# Side-chain swaps in a minibinder against TraW

The target was the type-F conjugative transfer system protein TraW: MTRAARRHAALGAALVPFALVVNMPSASAKDYGQQGAVFRISEPDLLRTIEQKLRTLEASGGIDRMNAELTRRTEAGVRRPRPVAGIALAVRERSWIFDPTMQVDKDILDNKGNVIARAGQRVNPLDFVTIRQKLVFIDGDDRDQVNWALRRFDDRGAKLIMVKGAPLDAMTAHQRRFYFDQGGFLVGRFGIRAVPAVVEPNGKTMRVSEIPLGVGRK

The starting design was a 69-residue helical minibinder: MNKLIKEMKKIFRELLEEMVPEEYRPLVSDEEIEDLLMEYLFSGGNLEALKIILDEYKYIIEFEFEEEE

Structure prediction before any mutation:
């Protein structure tokens, strides 16, 4: 039995069998009684928790054991992932600004225990990540959307992301990389409800646009 | 802040490289890691999203390696 059961709630909460992770080789603070008693640098820990959880998952053969229901895919499911729920065909133009700024909920440490970011600190990923491609979300089973994306955006200018379809088959057919937003984490974060949609840089923010095809002929 | 991004890239590279056979690792480019990091950050730093994103990149790398043959 792993120590996962004594999990710290630093990662929020799954108290279930996966119930990882959190907060406690804090025993290390007490264990430093001789030298480390004054050595109360924060040991938590998002980076360390991420590394430990995923390393444990991999090292133990653990994808099968820890989250088979969450991430395991059959070969057919890899080729045609589950469609993202709640995404419609775009029938009217909508556009808005998305601010990707996030608030650090816990101190983030490097692997030496140095604090990289403090809890409560606001971090804008665009200060540190260069967006070199637009994110273009499409229904990969809609030929008009696929053709529109391929005609409008070259491979250097856009990352083509399906919310429905078979990305590996499309890669073969079009000799172009296609991604899939499994679970809808990106579209959910951006607030996208209809495709095609484009997310592009706008200074320190992102512009999100839902773009109807052909409807605007009127 | 550069240090945060540098450390996260290092960790994400290690995770992805551990998920693929050693012979596929040359396909794990710096651009792949930056894209992976971007998706994680835009998901709001969601750990379940990170697992799914890593799994997605693993399958793309495996597909591309096998297509080179």

The site combined hydrophobic patches with several positive charges. Binder helix 1 lay against target L47, L54, I108, I116 and F128. Helix 3 covered target P125, V129, I131 and F190 and formed salt bridges with target R132 and K159, while helix 4 ran past target F185, Y179, L168 and M171. Acidic residues on both of these helices paired with target R177.

All structures and outcomes described here were computed, and none was measured in an experiment. Each trial swapped one or more binder residues in the working design, meaning the best design up to that point.

## Trial 1: N2K

It would seem that N2K left the predicted affinity about where it was. At the beginning of binder helix 1, asparagine had only grazed target F128, whereas the longer lysine packed against the ring. Binder K51 also reached target M66. These added contacts brought no evident benefit, and the swap was not kept.

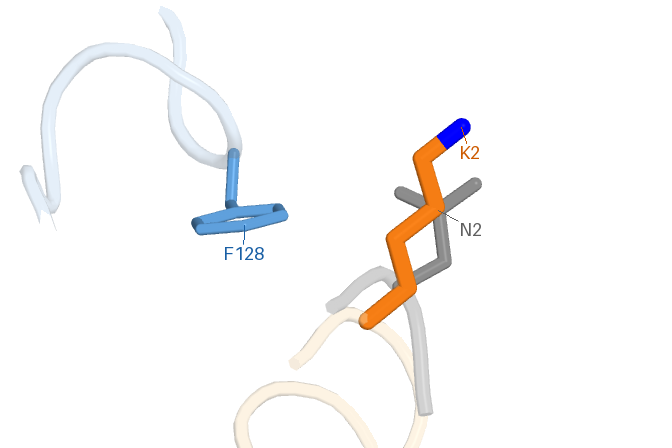
Close-up of N2K beside target F128, with the old side chain in gray, the new one in orange and target residues in blue. Each close-up shows one of several predicted models, with close polar atoms joined by dashes; the text goes by what most predictions agree on, which may be fewer bonds.

## Trial 2: E7M, E56T and F63H

The variant carrying E7M, E56T and F63H was predicted to have much lower affinity. In helix 1, methionine removed a like-charge approach to target D110 but gave up packing on target I116 and only brushed target N111. In helix 4, binder position 56 exchanged a hydrogen bond to the backbone of target F180 for one to target Q182. Binder H63 kept the phenylalanine's contact with target L168 but lost target M171.

The pose shifted. Lost packing may have outweighed the relief of repulsion, although no single swap could be blamed. The working design was unchanged.

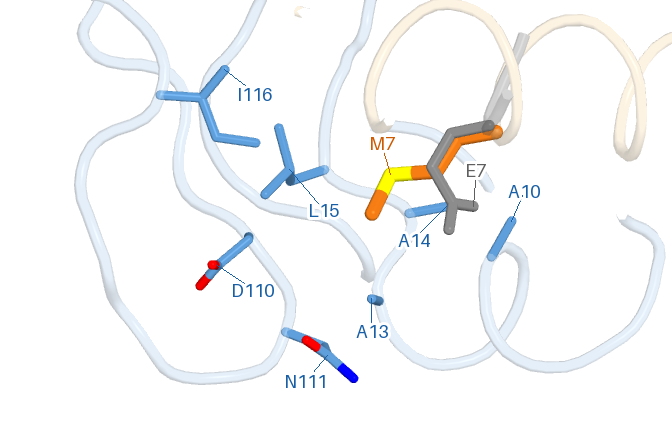
Close-up of E7M with target D110, N111 and I116.

## Trial 3: E31S, L54Y and E64N

Predicted binding under E31S, L54Y and E64N was severely impaired, and no reliable pose emerged. Binder E31 in helix 3 had packed against target R132, and binder E64 in helix 4 had touched target M171 and paired with target R177. Binder L54 had made no consistent target contact. Removing acids beside arginines was a plausible cause, but the bulkier tyrosine might also have disturbed the binder itself. All three swaps were discarded.

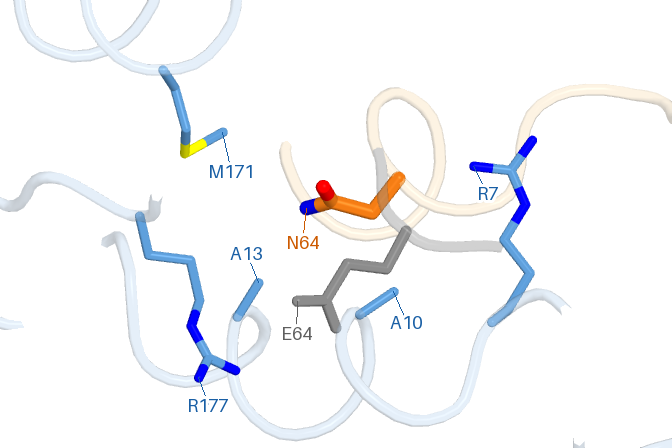
Close-up of E64N with target M171 and R177.

## Trial 4: L4Y, F42L and E56T

Relative to the working design, L4Y, F42L and E56T together seemed to favor complex formation in the model. Binder Y4 in helix 1 packed on target I108 and I116, as leucine had. In helix 3, binder L42 retained target F190 and the backbone hydrogen bond to target R189, but lost the phenylalanine's contacts with target P100, L126, I131 and M206. Binder T56 lost the hydrogen bond to target F180 and lay only lightly against it and target Y179. Elsewhere, binder E48 gained packing on target F185.

The contacts did not readily explain the gain, since the interface gave up more than it visibly acquired. E56T had now appeared in both a loss and a gain, showing how little a combined result says about one member. All three swaps entered the working design.

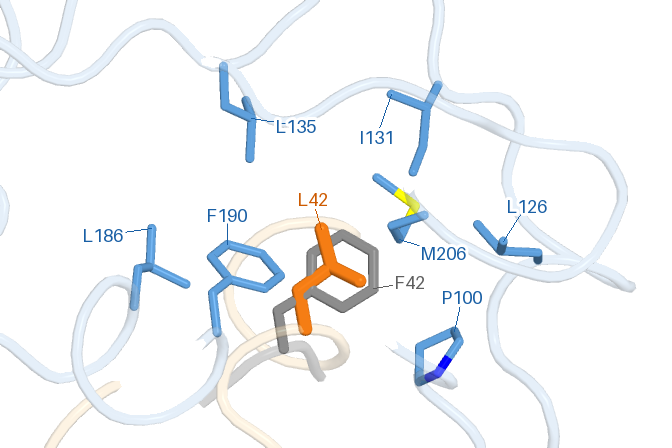
Close-up of F42L with target P100, L126, I131, F190 and M206.

## Trial 5: E7M, D35S and S43E

For the E7M, D35S and S43E variant, the computed result was a large loss of binding. Binder E7 had packed against target D110, but methionine found no lasting partner. In helix 3, D35S reduced a salt bridge with target K159 to a hydrogen bond. Binder S43 had skimmed target L186 and R189, whereas glutamate packed on target F185 and brought its charge near target D181.

The pose shifted, drawing binder E48 and I52 off target F185 and binder L15 off target L54, despite new packing farther along helix 4. Poorer charge matching may have contributed, as may E7M, which had now featured in two losses. None was retained.

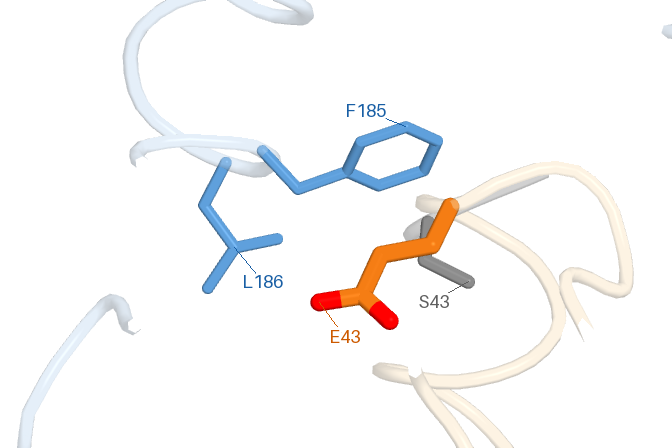
Close-up of S43E with target F185 and L186.

## Trial 6: Y4I, M8L and F63H

It would seem that Y4I, M8L and F63H left the predicted affinity far lower. Binder I4 held target I108 but no longer reached target I116. Binder M8 had packed on target L47, while the shorter, branched leucine only grazed target L46. Binder H63 kept target L168 and M171 and turned packing on target T172 into a hydrogen bond. The pose shifted, and the thinner packing along helix 1 offered a possible explanation. The variant was set aside.

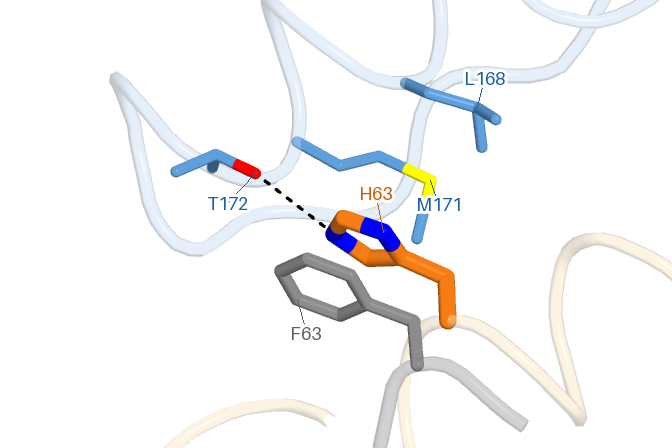
Close-up of F63H with target L168, M171 and T172.

## Trial 7: E34L

Variant E34L was predicted to lower affinity. The glutamate in binder helix 3 had no persistent target contact, and leucine made only a glancing one with target V129. The pose shifted, and binder M8 lost target L47. This lone swap showed that a residue could matter without touching the target, perhaps here through its charge in the neighborhood of target R132. Glutamate stayed.

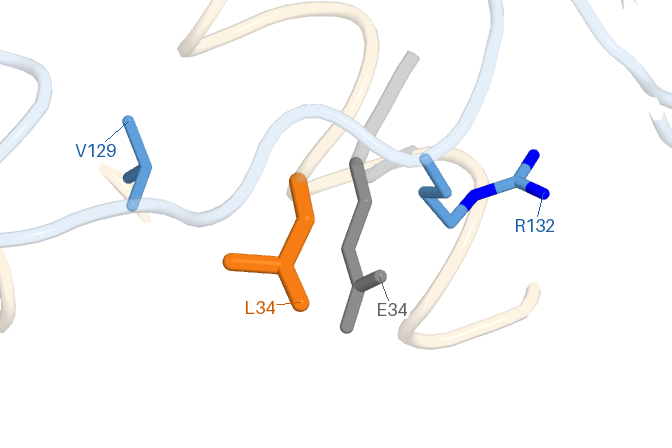
Close-up of E34L with target V129 and R132.

## Trial 8: A49K, I52V and E62R

Modelled binding under A49K, I52V and E62R was greatly impaired, with no dependable placement of the binder. In helix 4, binder A49 and I52 had both packed on target F185, with I52 also meeting target Q182. Binder E62 had only brushed target T71. A long, charged lysine may have fitted poorly where alanine met the ring, but the shortened side chain at 52 and the charge reversal at 62 could not be excluded. The swaps were dropped.

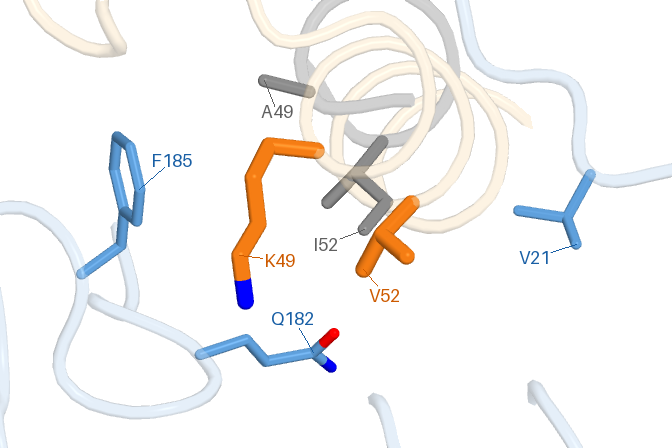
Close-up of A49K and I52V with target Q182 and F185.

## Trial 9: M1I, G44Y and F63Y

Relative to the working design, M1I, G44Y and F63Y seemed to strongly disfavor the predicted complex. Binder I1 kept target V123 and F128, added target A117 and formed a backbone hydrogen bond with target I116. In the loop after helix 3, tyrosine turned the glycine's faint contacts with target M102 and R189 into packing, with a hydrogen bond to R189. Binder Y63 hydrogen-bonded to target T172 and the backbone of target L168.

Each swap looked attractive locally, but the pose shifted. Binder M8 lost target L47, binder L42 lost target F190, and the salt bridge from binder E39 to target K159 broke. The new contacts apparently came at the expense of established ones, and the variant was not adopted.

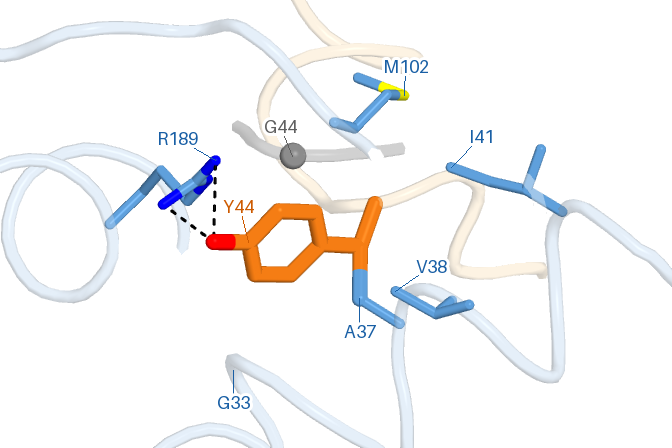
Close-up of G44Y with target M102 and R189.

## Trial 10: L15R, E32Q and T56R

For L15R, E32Q and T56R, the prediction was a large loss of binding. Binder position 15 in helix 1 traded hydrophobic packing on target I50 and L54 for a salt bridge with target E58. E32Q removed helix 3's salt bridge to target R177, while binder R56 hydrogen-bonded to the backbone of target F180. In the shifted pose, binder E39 lost target K159 and binder I60 lost target R177. All three swaps made the binder more positive, which probably suited this basic region poorly. None was carried forward.

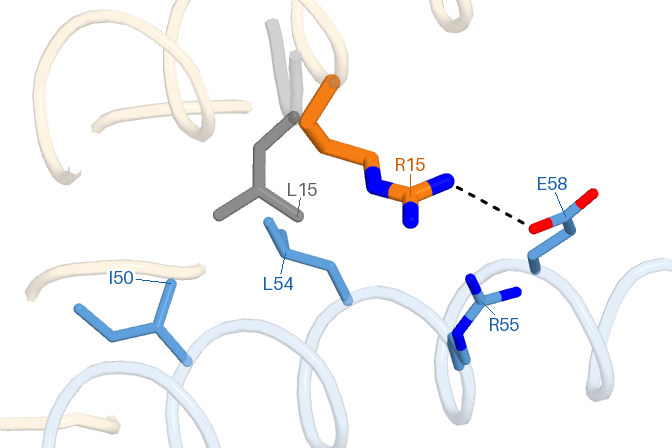
Close-up of L15R with target I50, L54 and E58.

## Trial 11: N2F, M38K and F63Q

It would seem that N2F, M38K and F63Q reduced the predicted affinity sharply. Binder F2 lost even the asparagine's light touch on target F128. In helix 3, binder K38 still packed on target I131 and added a hydrogen bond to the backbone of target T130. Binder Q63 kept target L168 and M171 and hydrogen-bonded to target T172 and the L168 backbone.

The pose shifted. Helix 4 gained contacts, but binder I5, L37 and L42 lost target F128, V129 and F190, respectively. Placing a charge in the hydrophobic stretch of helix 3 was one plausible cause. The working design stood.

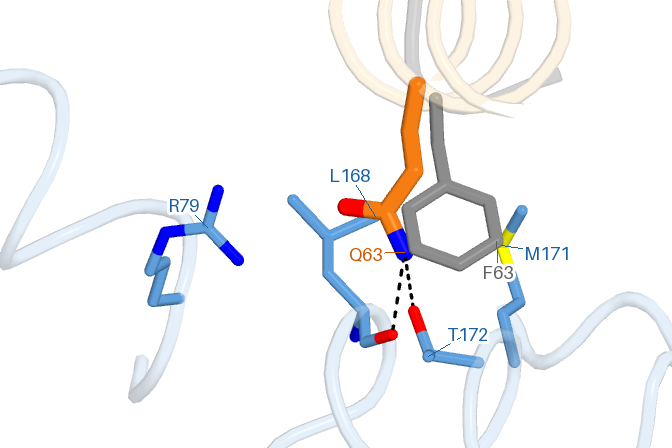
Close-up of F63Q with target L168, M171 and T172.

## Trial 12: I11R

Variant I11R was predicted to lower affinity substantially. Binder I11 in helix 1 had packed on target L47. Arginine instead lay against target R55, positive charge beside positive charge, and the binder adopted a different pose. Because the swap was made alone, it gave direct evidence against arginine here and suggested a need for a nonpolar side chain. Isoleucine was retained.

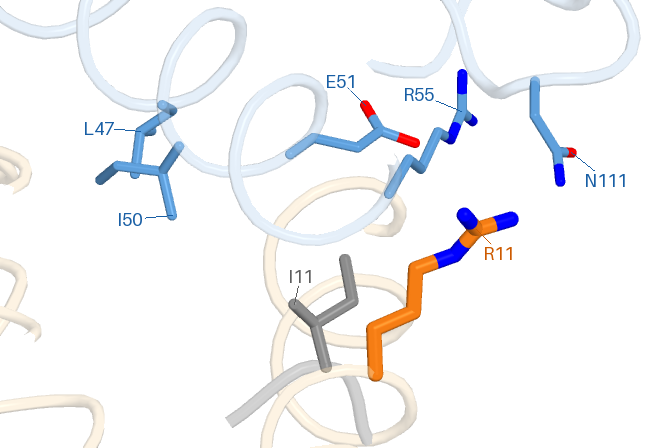
Close-up of I11R with target L47 and R55.

## Trial 13: Y59N

Predicted binding under Y59N was improved. Both tyrosine and asparagine packed on target V78 from binder helix 4, so the visible changes lay elsewhere. As the pose shifted, binder T56 formed a hydrogen bond with target Q182, and binder I60 and E64 packed on target M171, although binder M1 lost target V123. The smaller side chain may have let helix 4 settle more closely against the target. Y59N joined the working design.

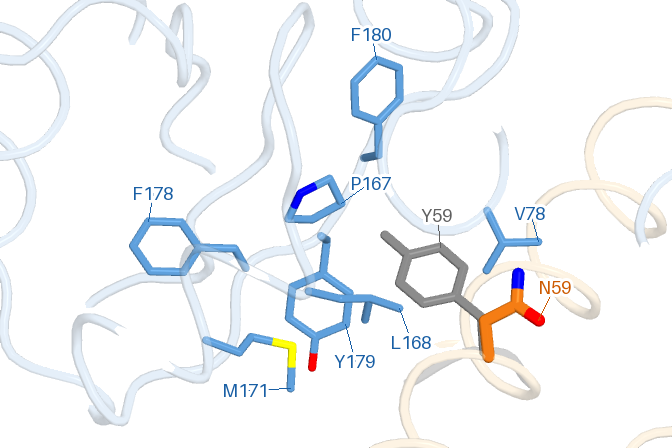
Close-up of Y59N with target V78, M171 and Y179.

## Trial 14: E32D, S43T and F63H

Relative to the working design, E32D, S43T and F63H seemed to favor the modelled complex. Binder D32 preserved the salt bridge with target R177 using a shorter side chain. Threonine's extra methyl group accompanied firmer packing on target L186, which serine had only skimmed. Binder H63 kept target L168 and M171 while adding hydrogen bonds to target T172 and the L168 backbone. With a shift in pose, binder L42 reached target M206 and binder E67 hydrogen-bonded to target T172.

F63H had earlier appeared in two large losses, and tyrosine and glutamine had made similar hydrogen bonds in losing variants. Those bonds alone therefore could not account for the gain, which may have depended on the companion swaps or on N59. All three swaps were kept.

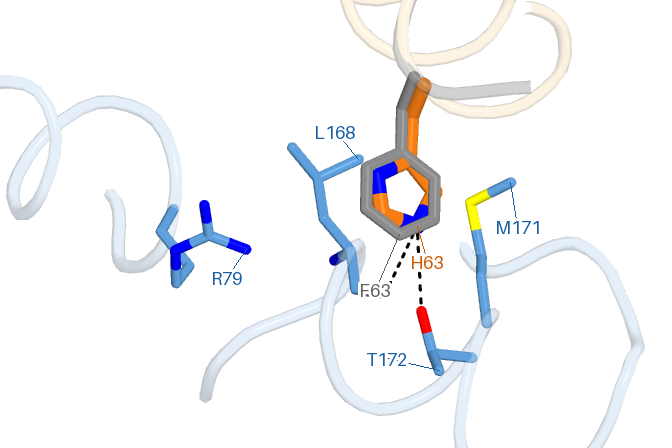
Close-up of F63H with target L168, M171 and T172.

## Trial 15: M1F, A49G and I52A

For M1F, A49G and I52A, computed binding was roughly on a par with the working design. Binder F1 packed on target I116, V123 and F128, just as methionine had. Binder G49 retained only slight contact with target F185, while A52 still met target Q182 and F185. Binder F12 gained target I50, binder T43 gained target F185, and binder D55 paired with target R73, although binder E31 left target R132. These gains may have offset the reduced bulk in helix 4. The swaps were not kept.

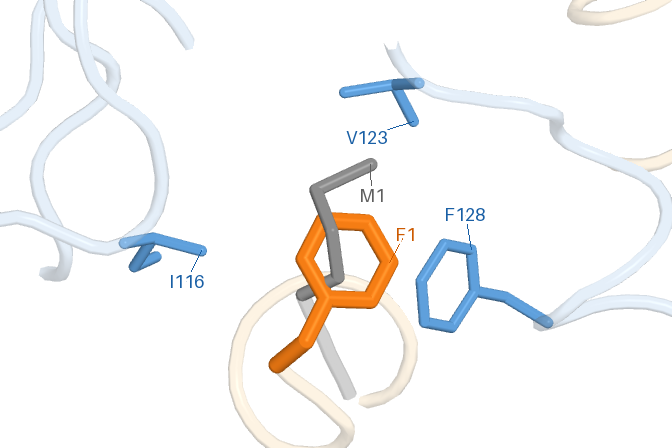
Close-up of M1F with target I116, V123 and F128.

## The resulting design

The best design came from trial 14 and carried L4Y, E32D, F42L, S43T, E56T, Y59N and F63H. It was predicted to bind far better than the start, with a confidently modelled interface.

Its sequence was: MNKYIKEMKKIFRELLEEMVPEEYRPLVSDEDIEDLLMEYLLTGGNLEALKIILDTYKNIIEHEFEEEE

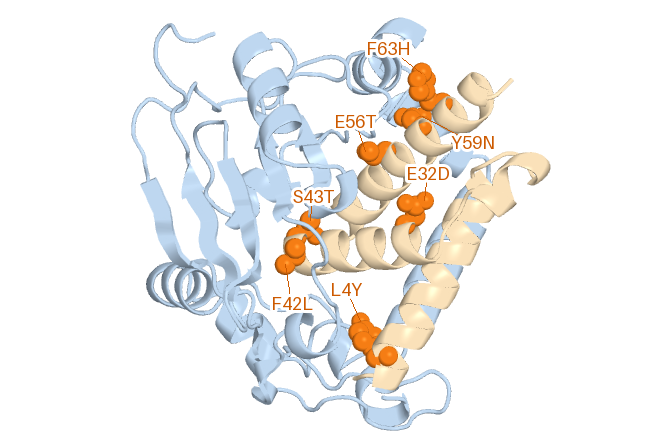
The whole final complex, with the target in pale blue, the binder in pale orange and side chains that differ from the start as orange spheres.

## What TraW wants from a binder

The predictions favored nonpolar side chains at binder positions 1, 5, 11 and 15, facing target F128, L47 and L54, with tyrosine accepted at 4 beside target I108. Helix 3 offered similar packing from positions 37, 38, 41 and 42 to target P125, V129, I131 and F190. Acids at binder 32, 35, 39 and 64 matched target R132, K159 and R177, and glutamate was preferred to leucine at 34.

Near target F185 and L186, the favored designs had compact, uncharged residues at binder 43, 49 and 52. Farther along helix 4, asparagine was better than tyrosine at 59, isoleucine at 60 packed on target M171 and Y179, and histidine at 63 suited target L168 and T172 in the final combination.

The predictions argued against arginine at binder 11. Less certainly, because those swaps came in groups, they argued against charges in the other hydrophobic patches, removal of the paired acids and bulk at binder 44. New local contacts were a poor guide whenever the established interface was displaced to make them.